# Side-chain swaps in a nanobody against a putative Se/S carrier protein

The target is a putative Se/S carrier protein-like domain-containing protein from Eubacteriales.

Target sequence: MKNYYILFANYTEGLLLHDLLKANGHKARISPTPRTIQGSVPCGMSLLVKEEDIEGVKACIEENKAVYHDIVETECLIKSDRNKFC

Starting nanobody, numbered sequentially like the target: QVQLVESGGGLVQAGGSLRLSCAASGYTDSINEMGWFRQAPGKEREGVAAMILFINYPLYADSVKGRFTISRDKGKNTVYLQMDSLKPEDTATYYCAALLDFNYDFEYDQWGQGTQVTVSS

Backbone model:
């Protein structure tokens, strides 16, 4: 099972996308970005999206031309410091 | 473990105001969100307002926008719900809840015992 983190240059972009997704019935959680995937992105806020929801989320982003920096796929681990379950 | 204690409920006339408080104690470093849910008899529990703690950002249900304000104490894990322009349909048991950053399934997993809010006509 895979999780997806949508990354942003700033949290204004993240909050705008979160509101858009909520308004269109898509599930995404505002989450601190795991350090292992943040890289050089200055904003530590991300949207966490389950594998089953990511295609609908991507379609909504494209349709509305929403702004984001990157979408990073992660494998669900049995246990991690930030997420015990997927 | 996290313990949540609500206070501030009561009886108020329509158009009045109440302020609810929720203090979190224990293992509070793991809390990602704190929020308020409510449940009236015979109805499903519904979200009211939440605070995303690490960015200090409020979220509201459409039914309470403009009337309710969630806030927090700086430096404490205490959130408040200021409820203004109260209506009889706001009558419910109000629960404080917390979402821990280790919980992926989008469900709040720490709950207070609830405080009753009754709004009379």
């Amino acid at each position: 099972m895979k999780n997806y983190y949508i990354l942003f240059a700033n949290y204004t972009e993240g909050l705008l996308l979160h509101d858009l997704l909520k308004a269109n019935g898509h599930k995404a959680r505002i989450s601190p970005t795991p350090r292992t995937i943040q890289g050089s992105v200055p904003c530590g806020m991300s949207l966490l999206v389950k594998e089953e929801d990511i295609e609908g989320v991507k379609a909504c982003i494209e349709e509305n031309k929403a702004v984001y920096h990157d979408i990073v796929e992660t494998e669900c681990l049995i246990k991690s410091d930030r997420n015990k379950f997927c | 473990q996290v313990q949540l204690v609500e206070s501030g409920g009561g009886l108020v006339q329509a158009g009045g105001s109440l302020r609810l408080s929720c203090a979190a104690s224990g293992y509070t470093d793991s809390i990602n969100e704190m929020g308020w849910f409510r449940q009236a008899p015979g109805k499903e529990r519904e979200g009211v307002a939440a605070m995303i703690l690490f960015i200090n950002y409020p979220l509201y249900a459409d039914s309470v926008k403009g009337r309710f304000t969630i806030s927090r104490d700086k430096g404490k894990n205490t959130v408040y719900l200021q409820m203004d322009s109260l209506k009889p349909e706001d009558t419910a048991t109000y629960y404080c809840a917390a979402l821990l950053d280790f919980n992926y399934d989008f469900e709040y997993d720490q709950w207070g015992q609830g405080t009753q809010v009754t709004v009379s006509s």

All structures and outcomes here are a model's predictions, and none has been measured.

## Trial 1: Phe54→Met

Problem: How does Phe54→Met in CDR2 alter predicted recognition of the target?

Solution: Recognition worsens, so Phe54 stays. Its ring rests against the target's Ile30, Ser31, Pro32 and Met45, a largely nonpolar patch of strand residues. With methionine, the model cannot place the binder reliably. A flexible chain may be a poor substitute for a broad, rigid ring here.

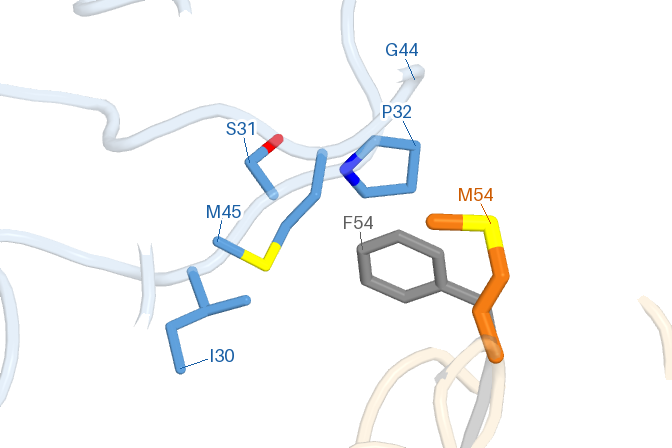
Phe54→Met laid onto the earlier pose near Ile30, Ser31, Pro32 and Met45, with the old side chain gray, the new one orange and target residues blue. Only one of the repeated predictions is pictured each time, with dashes for its possible hydrogen bonds; a bond that most other predictions lack is treated as absent in the text.

## Trial 2: Tyr57→His

Problem: Is Tyr57→His in CDR2 bad news for predicted binding?

Solution: No, it's good news, and His57 joins the working design. Both rings lean on Leu15 in a target helix, but the pose shifts. The smaller ring may let the binder settle more comfortably, though the unchanged contact does not explain the gain.

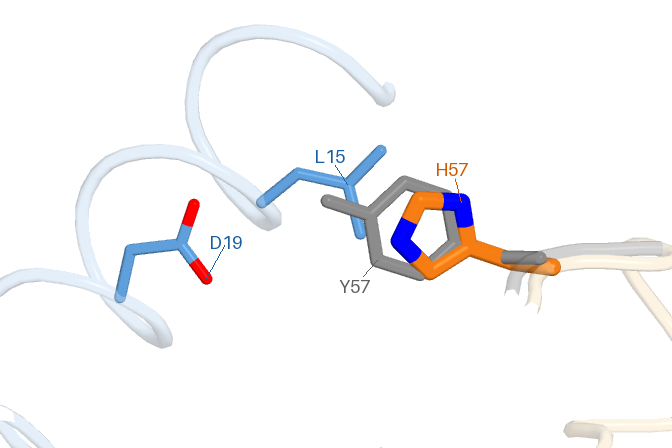
Tyr57→His beside the target's Leu15 and Asp19.

## Trial 3: Asn103→Leu

Problem: Does Asn103→Leu in CDR3 weaken or strengthen predicted binding?

Solution: Neither; it's about steady, and Asn103 stays. Asparagine makes a backbone hydrogen bond to the target's Arg29, whereas leucine, in a shifted pose, sits against the target's Leu48. The nonpolar contact may roughly compensate for the lost bond.

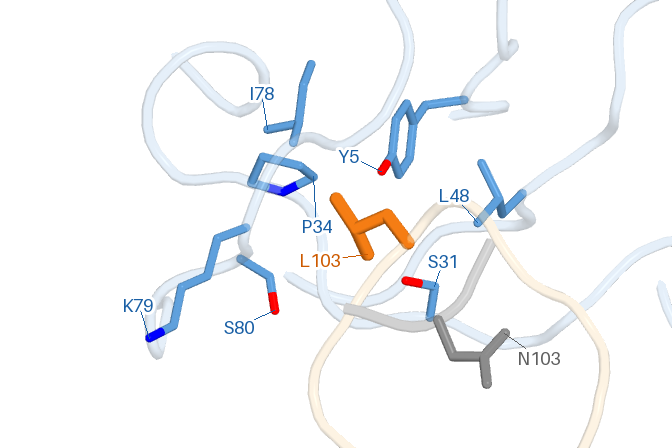
Asn103→Leu near the target's Tyr5, Ser31 and Leu48, with the old binder laid onto the new pose.

## Trial 4: Tyr104→Ile

Problem: What does Tyr104→Ile in CDR3 do to modelled recognition?

Solution: Recognition is essentially unchanged, so Tyr104 remains. Tyrosine touches the target's Leu48, Cys76, Phe85 and Cys86, and hydrogen-bonds to the Cys86 backbone. Isoleucine trades these for the target's Leu77, while the binder's Asp105 gains a backbone hydrogen bond to target Lys50. This stretch of CDR3 seems to have alternative footholds.

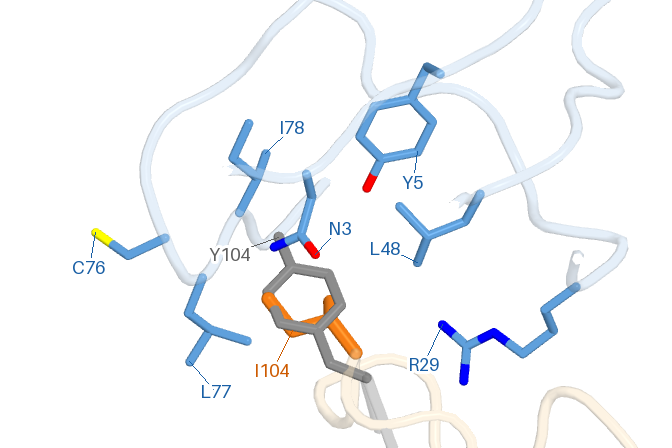
Tyr104→Ile with the target's Leu48, Cys76 and Leu77.

## Trial 5: Phe54→Leu

Problem: Does the model see Phe54→Leu as bad news for binding?

Solution: Yes, very bad news, and Phe54 stays. The ring's fit against the target's Ile30, Ser31, Pro32 and Met45 gives way to a complex with no dependable pose. Leucine, like methionine, is hydrophobic, which suggests that shape matters here as well as greasiness.

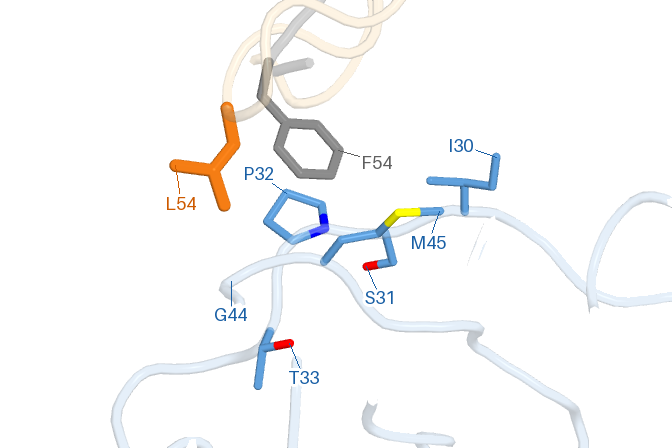
Phe54→Leu near the target's Ile30, Ser31, Pro32 and Met45.

## Trial 6: Tyr104→Phe

Problem: Is Tyr104→Phe expected to weaken or strengthen binding?

Solution: Neither; binding holds about level, and the swap is dropped. Removing the hydroxyl costs the hydrogen bond to the target's Cys86. Phenylalanine keeps target Leu48, exchanges Cys76, Phe85 and Cys86 for Asn3, and makes a backbone hydrogen bond to Lys50. The binder's Asp105 also forms a salt bridge with that lysine, so the hydroxyl's contribution looks replaceable.

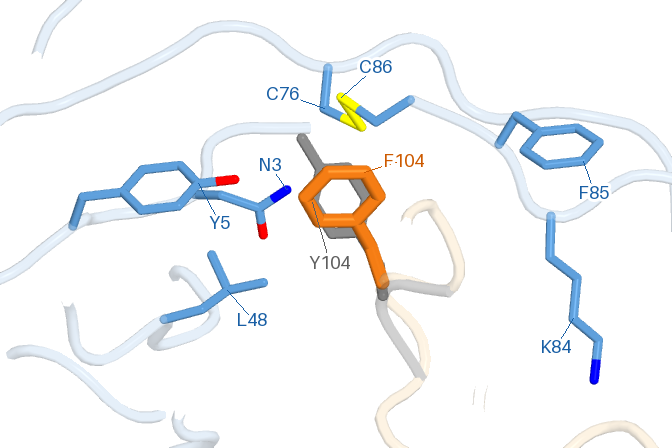
Tyr104→Phe among the target's Asn3, Leu48, Phe85 and Cys86.

## Trial 7: Phe106→Tyr

Problem: How does Phe106→Tyr in CDR3 change predicted recognition?

Solution: Recognition improves, and Tyr106 enters the working design. The ring still lies against the target's Lys27, Ala28, Arg29 and Lys50. It leaves Leu48, but now hydrogen-bonds to Asp53 and the Lys50 backbone. A hydroxyl probably suits this spot because polar partners wait at the ring's edge.

Elsewhere, the binder's Asp105 gains a backbone hydrogen bond to target Arg29 and a salt bridge with Lys50, and the binder's Phe102 meets target Asp81.

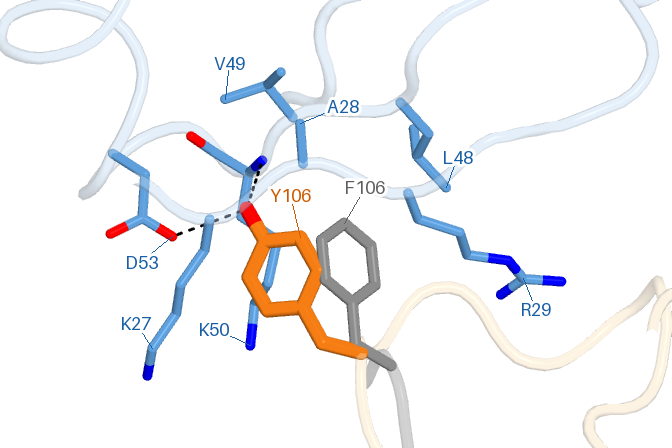
Phe106→Tyr with the target's Lys27, Ala28, Arg29, Lys50 and Asp53.

## Trial 8: Ile52→Val/Leu99→Gln

Problem: Is Ile52→Val/Leu99→Gln bad news for modelled binding?

Solution: No, it's good news, and both swaps are carried forward. In CDR2, the smaller valine keeps isoleucine's contact with target Ile30. In CDR3, glutamine lies against target Arg29 as leucine did, perhaps making a better neighbor for a charged group. The binder loses Phe102's contact with target Asp81 and Asn103's backbone bond to Arg29. These contacts do not account for the gain, and neither swap can be credited alone.

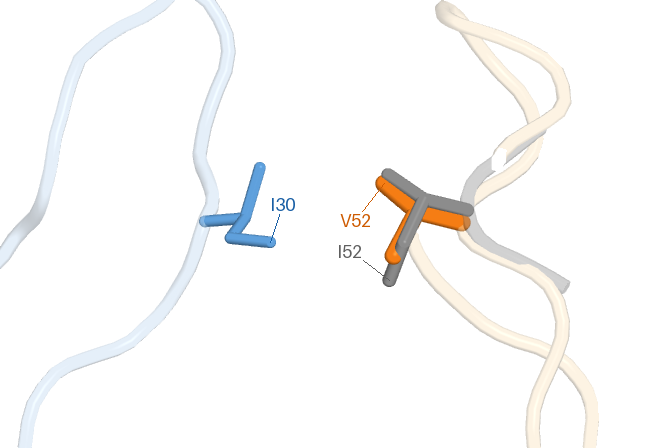
Ile52→Val beside the target's Ile30.

## Trial 9: Leu59→Pro/Asp101→Leu

Problem: Does Leu59→Pro/Asp101→Leu weaken or strengthen computed binding?

Solution: It weakens binding sharply, and neither swap is kept. In CDR2, Leu59 rests on the target's helical His18, while proline only grazes Lys22. In CDR3, Leu101 retains aspartate's backbone bond to target Arg29 and adds a contact with Pro32. The pose shifts, and the binder's Tyr104 leaves target Leu48. Proline may distort the backbone, but either swap could be responsible.

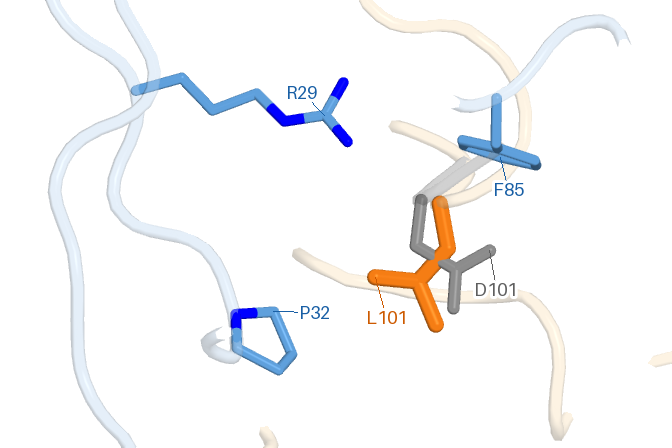
Asp101→Leu with the target's Arg29, Pro32 and Phe85.

## Trial 10: Tyr106→Lys

Problem: How is Tyr106→Lys predicted to affect recognition?

Solution: Recognition worsens greatly, so Tyr106 stays. Lysine merely brushes the target's Arg29, giving up the ring's packing and the hydrogen bonds to Asp53 and Lys50. The binder's Asn103 regains its backbone bond to Arg29, but that is not enough. A positive charge is probably unwelcome among the target's Lys27, Arg29 and Lys50.

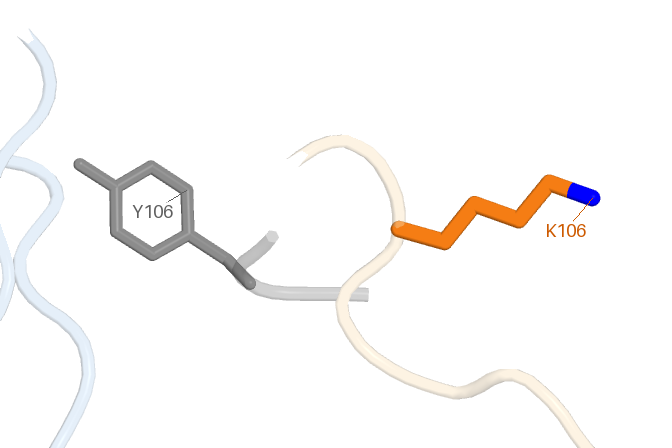
Tyr106→Lys with the old binder laid onto the new pose and no target residue close enough to draw.

## Trial 11: Asn32→Phe

Problem: Is Asn32→Phe in CDR1 likely to be bad news for binding?

Solution: Yes, predicted binding falls steeply, and Asn32 remains. Asparagine hydrogen-bonds to the backbone of target Ile30. Phenylalanine cannot make that side-chain bond and lies against the target's Ile30, Ser31 and Pro32 in a different pose. The binder's Phe54 covers that patch in the working design, so another ring may crowd it.

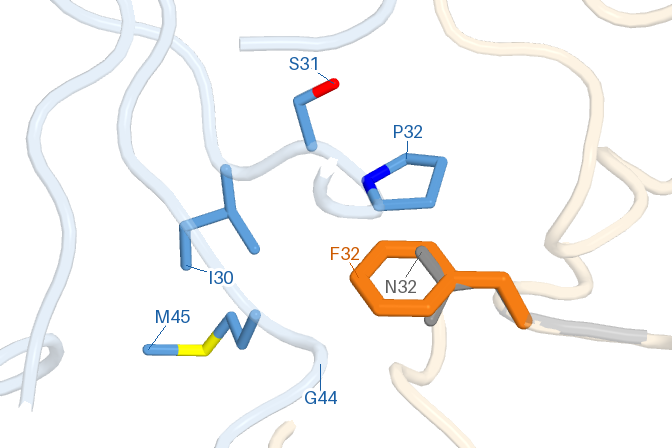
Asn32→Phe near the target's Ile30, Ser31 and Pro32, with the old binder laid onto the new pose.

## Trial 12: Asp101→Gly

Problem: Does Asp101→Gly weaken or strengthen binding in the model?

Solution: Neither; there is little change, and Asp101 stays. Glycine preserves the backbone hydrogen bond to target Arg29, although the binder's neighboring Leu100 loses its own. Position 101 appears to contribute mainly through its backbone, which needs no acidic side chain.

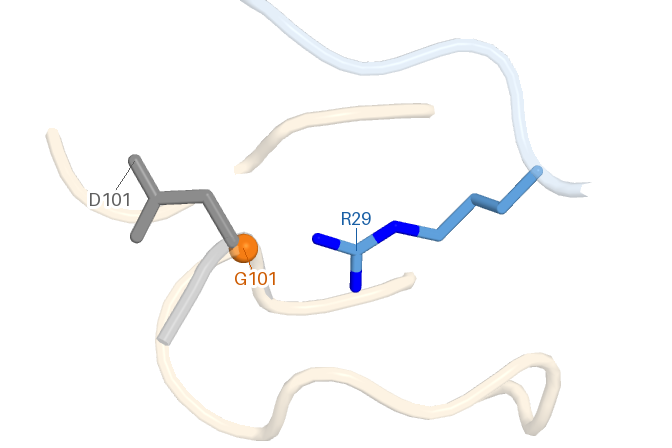
Asp101→Gly beside the target's Arg29.

## Trial 13: Tyr104→Asp/Tyr106→His

Problem: How does Tyr104→Asp/Tyr106→His alter computed recognition?

Solution: Recognition becomes far worse, and both tyrosines stay. Asp104 touches the target's Cys76 in place of Leu48, Lys84, Phe85 and Cys86. His106 contacts the target's Arg29, Leu48 and Lys50 but lacks tyrosine's hydrogen bonds. The pose shifts, and the binder's Leu100, Asp101 and Asp105 lose their backbone bonds to Arg29. A charge on a partly nonpolar surface and a shorter ring could each contribute.

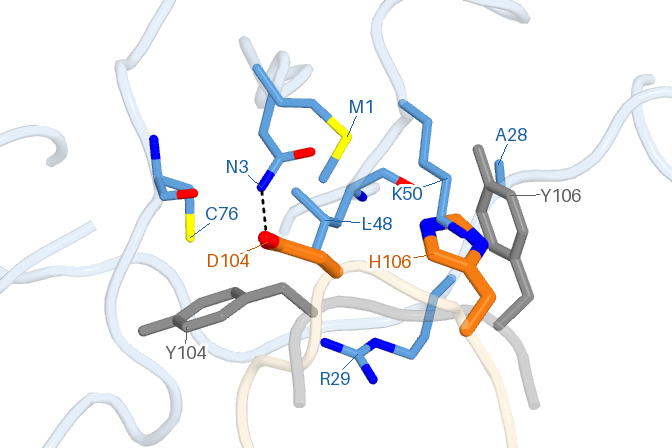
Tyr104→Asp/Tyr106→His near the target's Arg29, Leu48, Lys50 and Cys76.

## Trial 14: Val52→Phe

Problem: Do the predictions make Val52→Phe bad news for binding?

Solution: Yes, by a wide margin, so Val52 remains. Valine nestles against target Ile30, as isoleucine did earlier, but phenylalanine leaves the binder's placement uncertain. The space probably fits a compact branched side chain and is too tight for a ring.

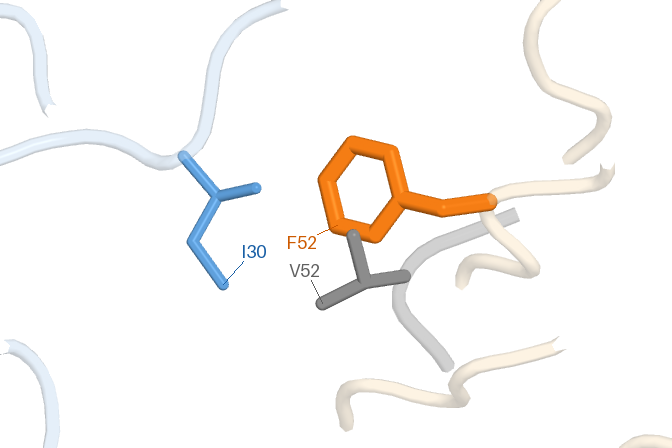
Val52→Phe beside the target's Ile30.

## Trial 15: Asp101→Trp/Tyr106→Trp

Problem: Is Asp101→Trp/Tyr106→Trp predicted to weaken or strengthen binding?

Solution: It weakens binding severely, and both swaps are dropped. Trp101 keeps the backbone bond to target Arg29 and reaches Pro32 and Phe85. Trp106 touches the target's Arg29, Leu48 and Lys50 without tyrosine's hydrogen bonds.

The binder's Phe102 gains packing and a backbone bond with target Phe85, and its Tyr104 moves from target Leu48 to Met1. However, the binder's Leu100 and Asp105 lose their backbone bonds to Arg29. Extra packing apparently cannot replace the polar network, though the effects of the two swaps cannot be separated.

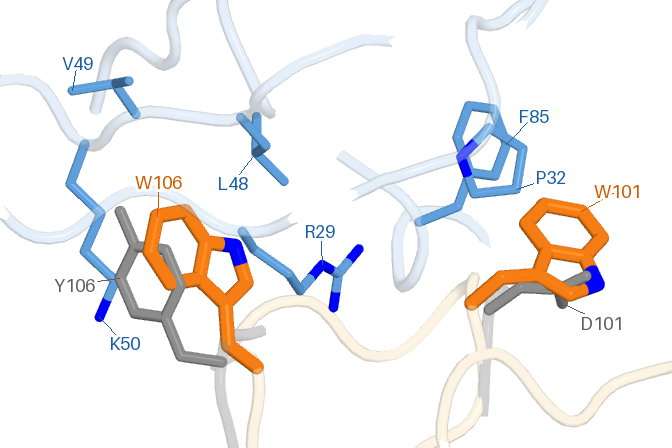
Asp101→Trp/Tyr106→Trp near the target's Arg29, Pro32, Lys50 and Phe85, with the old binder laid onto the new pose.

## Trial 16: Ile55→Tyr

Problem: What does Ile55→Tyr in CDR2 mean for predicted recognition?

Solution: Recognition worsens markedly, so Ile55 stays. Isoleucine makes a nonpolar contact with the target's Met45, while tyrosine yields no trustworthy pose. Its longer, polar-tipped ring may not fit beside the binder's Phe54.

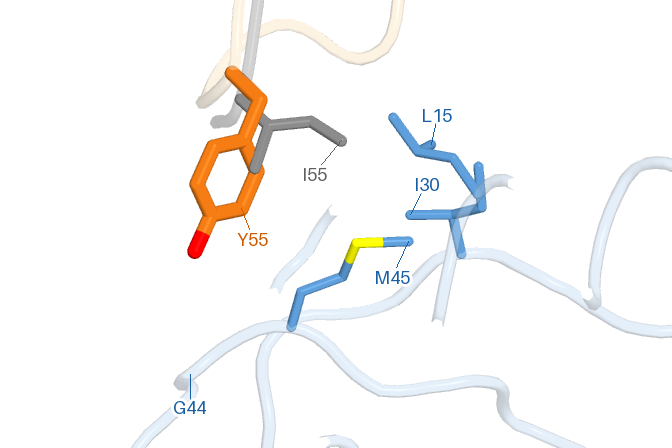
Ile55→Tyr laid onto the earlier pose near the target's Leu15, Ile30 and Met45.

## Trial 17: Phe54→Val

Problem: Is Phe54→Val bad news for computed binding?

Solution: Yes, the drop is large, and Phe54 stays. The model again finds no convincing pose. Valine is probably too short to span the target's Ile30, Ser31, Pro32 and Met45, and like methionine and leucine it lacks a flat aromatic face.

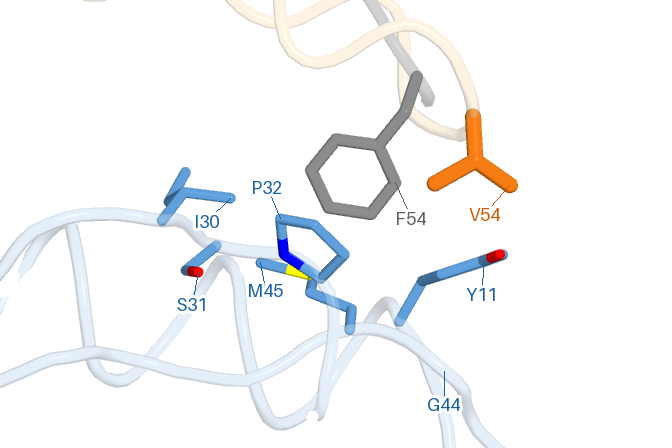
Phe54→Val near the target's Ile30, Ser31, Pro32 and Met45.

## What this target wants

The best design carries Ile52→Val/Tyr57→His/Leu99→Gln/Phe106→Tyr. It is predicted to bind far better than the starting nanobody, with a confidently modelled interface.

Final sequence: QVQLVESGGGLVQAGGSLRLSCAASGYTDSINEMGWFRQAPGKEREGVAAMVLFINHPLYADSVKGRFTISRDKGKNTVYLQMDSLKPEDTATYYCAAQLDFNYDYEYDQWGQGTQVTVSS

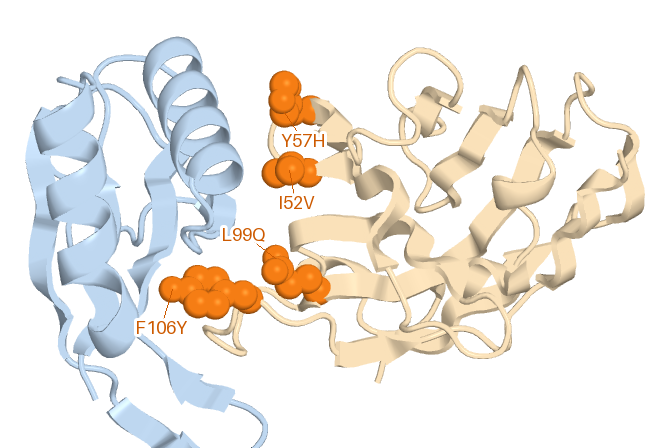
The final complex, with the target pale blue, the binder pale orange and side chains that differ from the start as orange spheres.

Around the target's Ile30, Pro32 and Met45, the predictions favor a close nonpolar fit: the binder's Phe54 ring, flanked by compact Val52 and Ile55, with Asn32 bonding to the target backbone. The binder's His57 is preferred to tyrosine against target Leu15, and its Leu59 rests on target His18.

In CDR3, they favor Tyr106, whose ring packs while its hydroxyl finds polar partners around the target's Lys50 and Asp53. The binder's Gln99 lies against target Arg29, its Leu100, Asp101 and Asp105 make backbone bonds to that arginine, and Asp105 pairs with target Lys50. There is some latitude: position 104 tolerates phenylalanine or isoleucine, 103 leucine and 101 glycine.

The predictions argue against aliphatic replacements at binder position 54, bulky rings at 32, 52 or 55, lysine at 106, and combinations that sacrifice CDR3's hydrogen bonds, even when they add packing.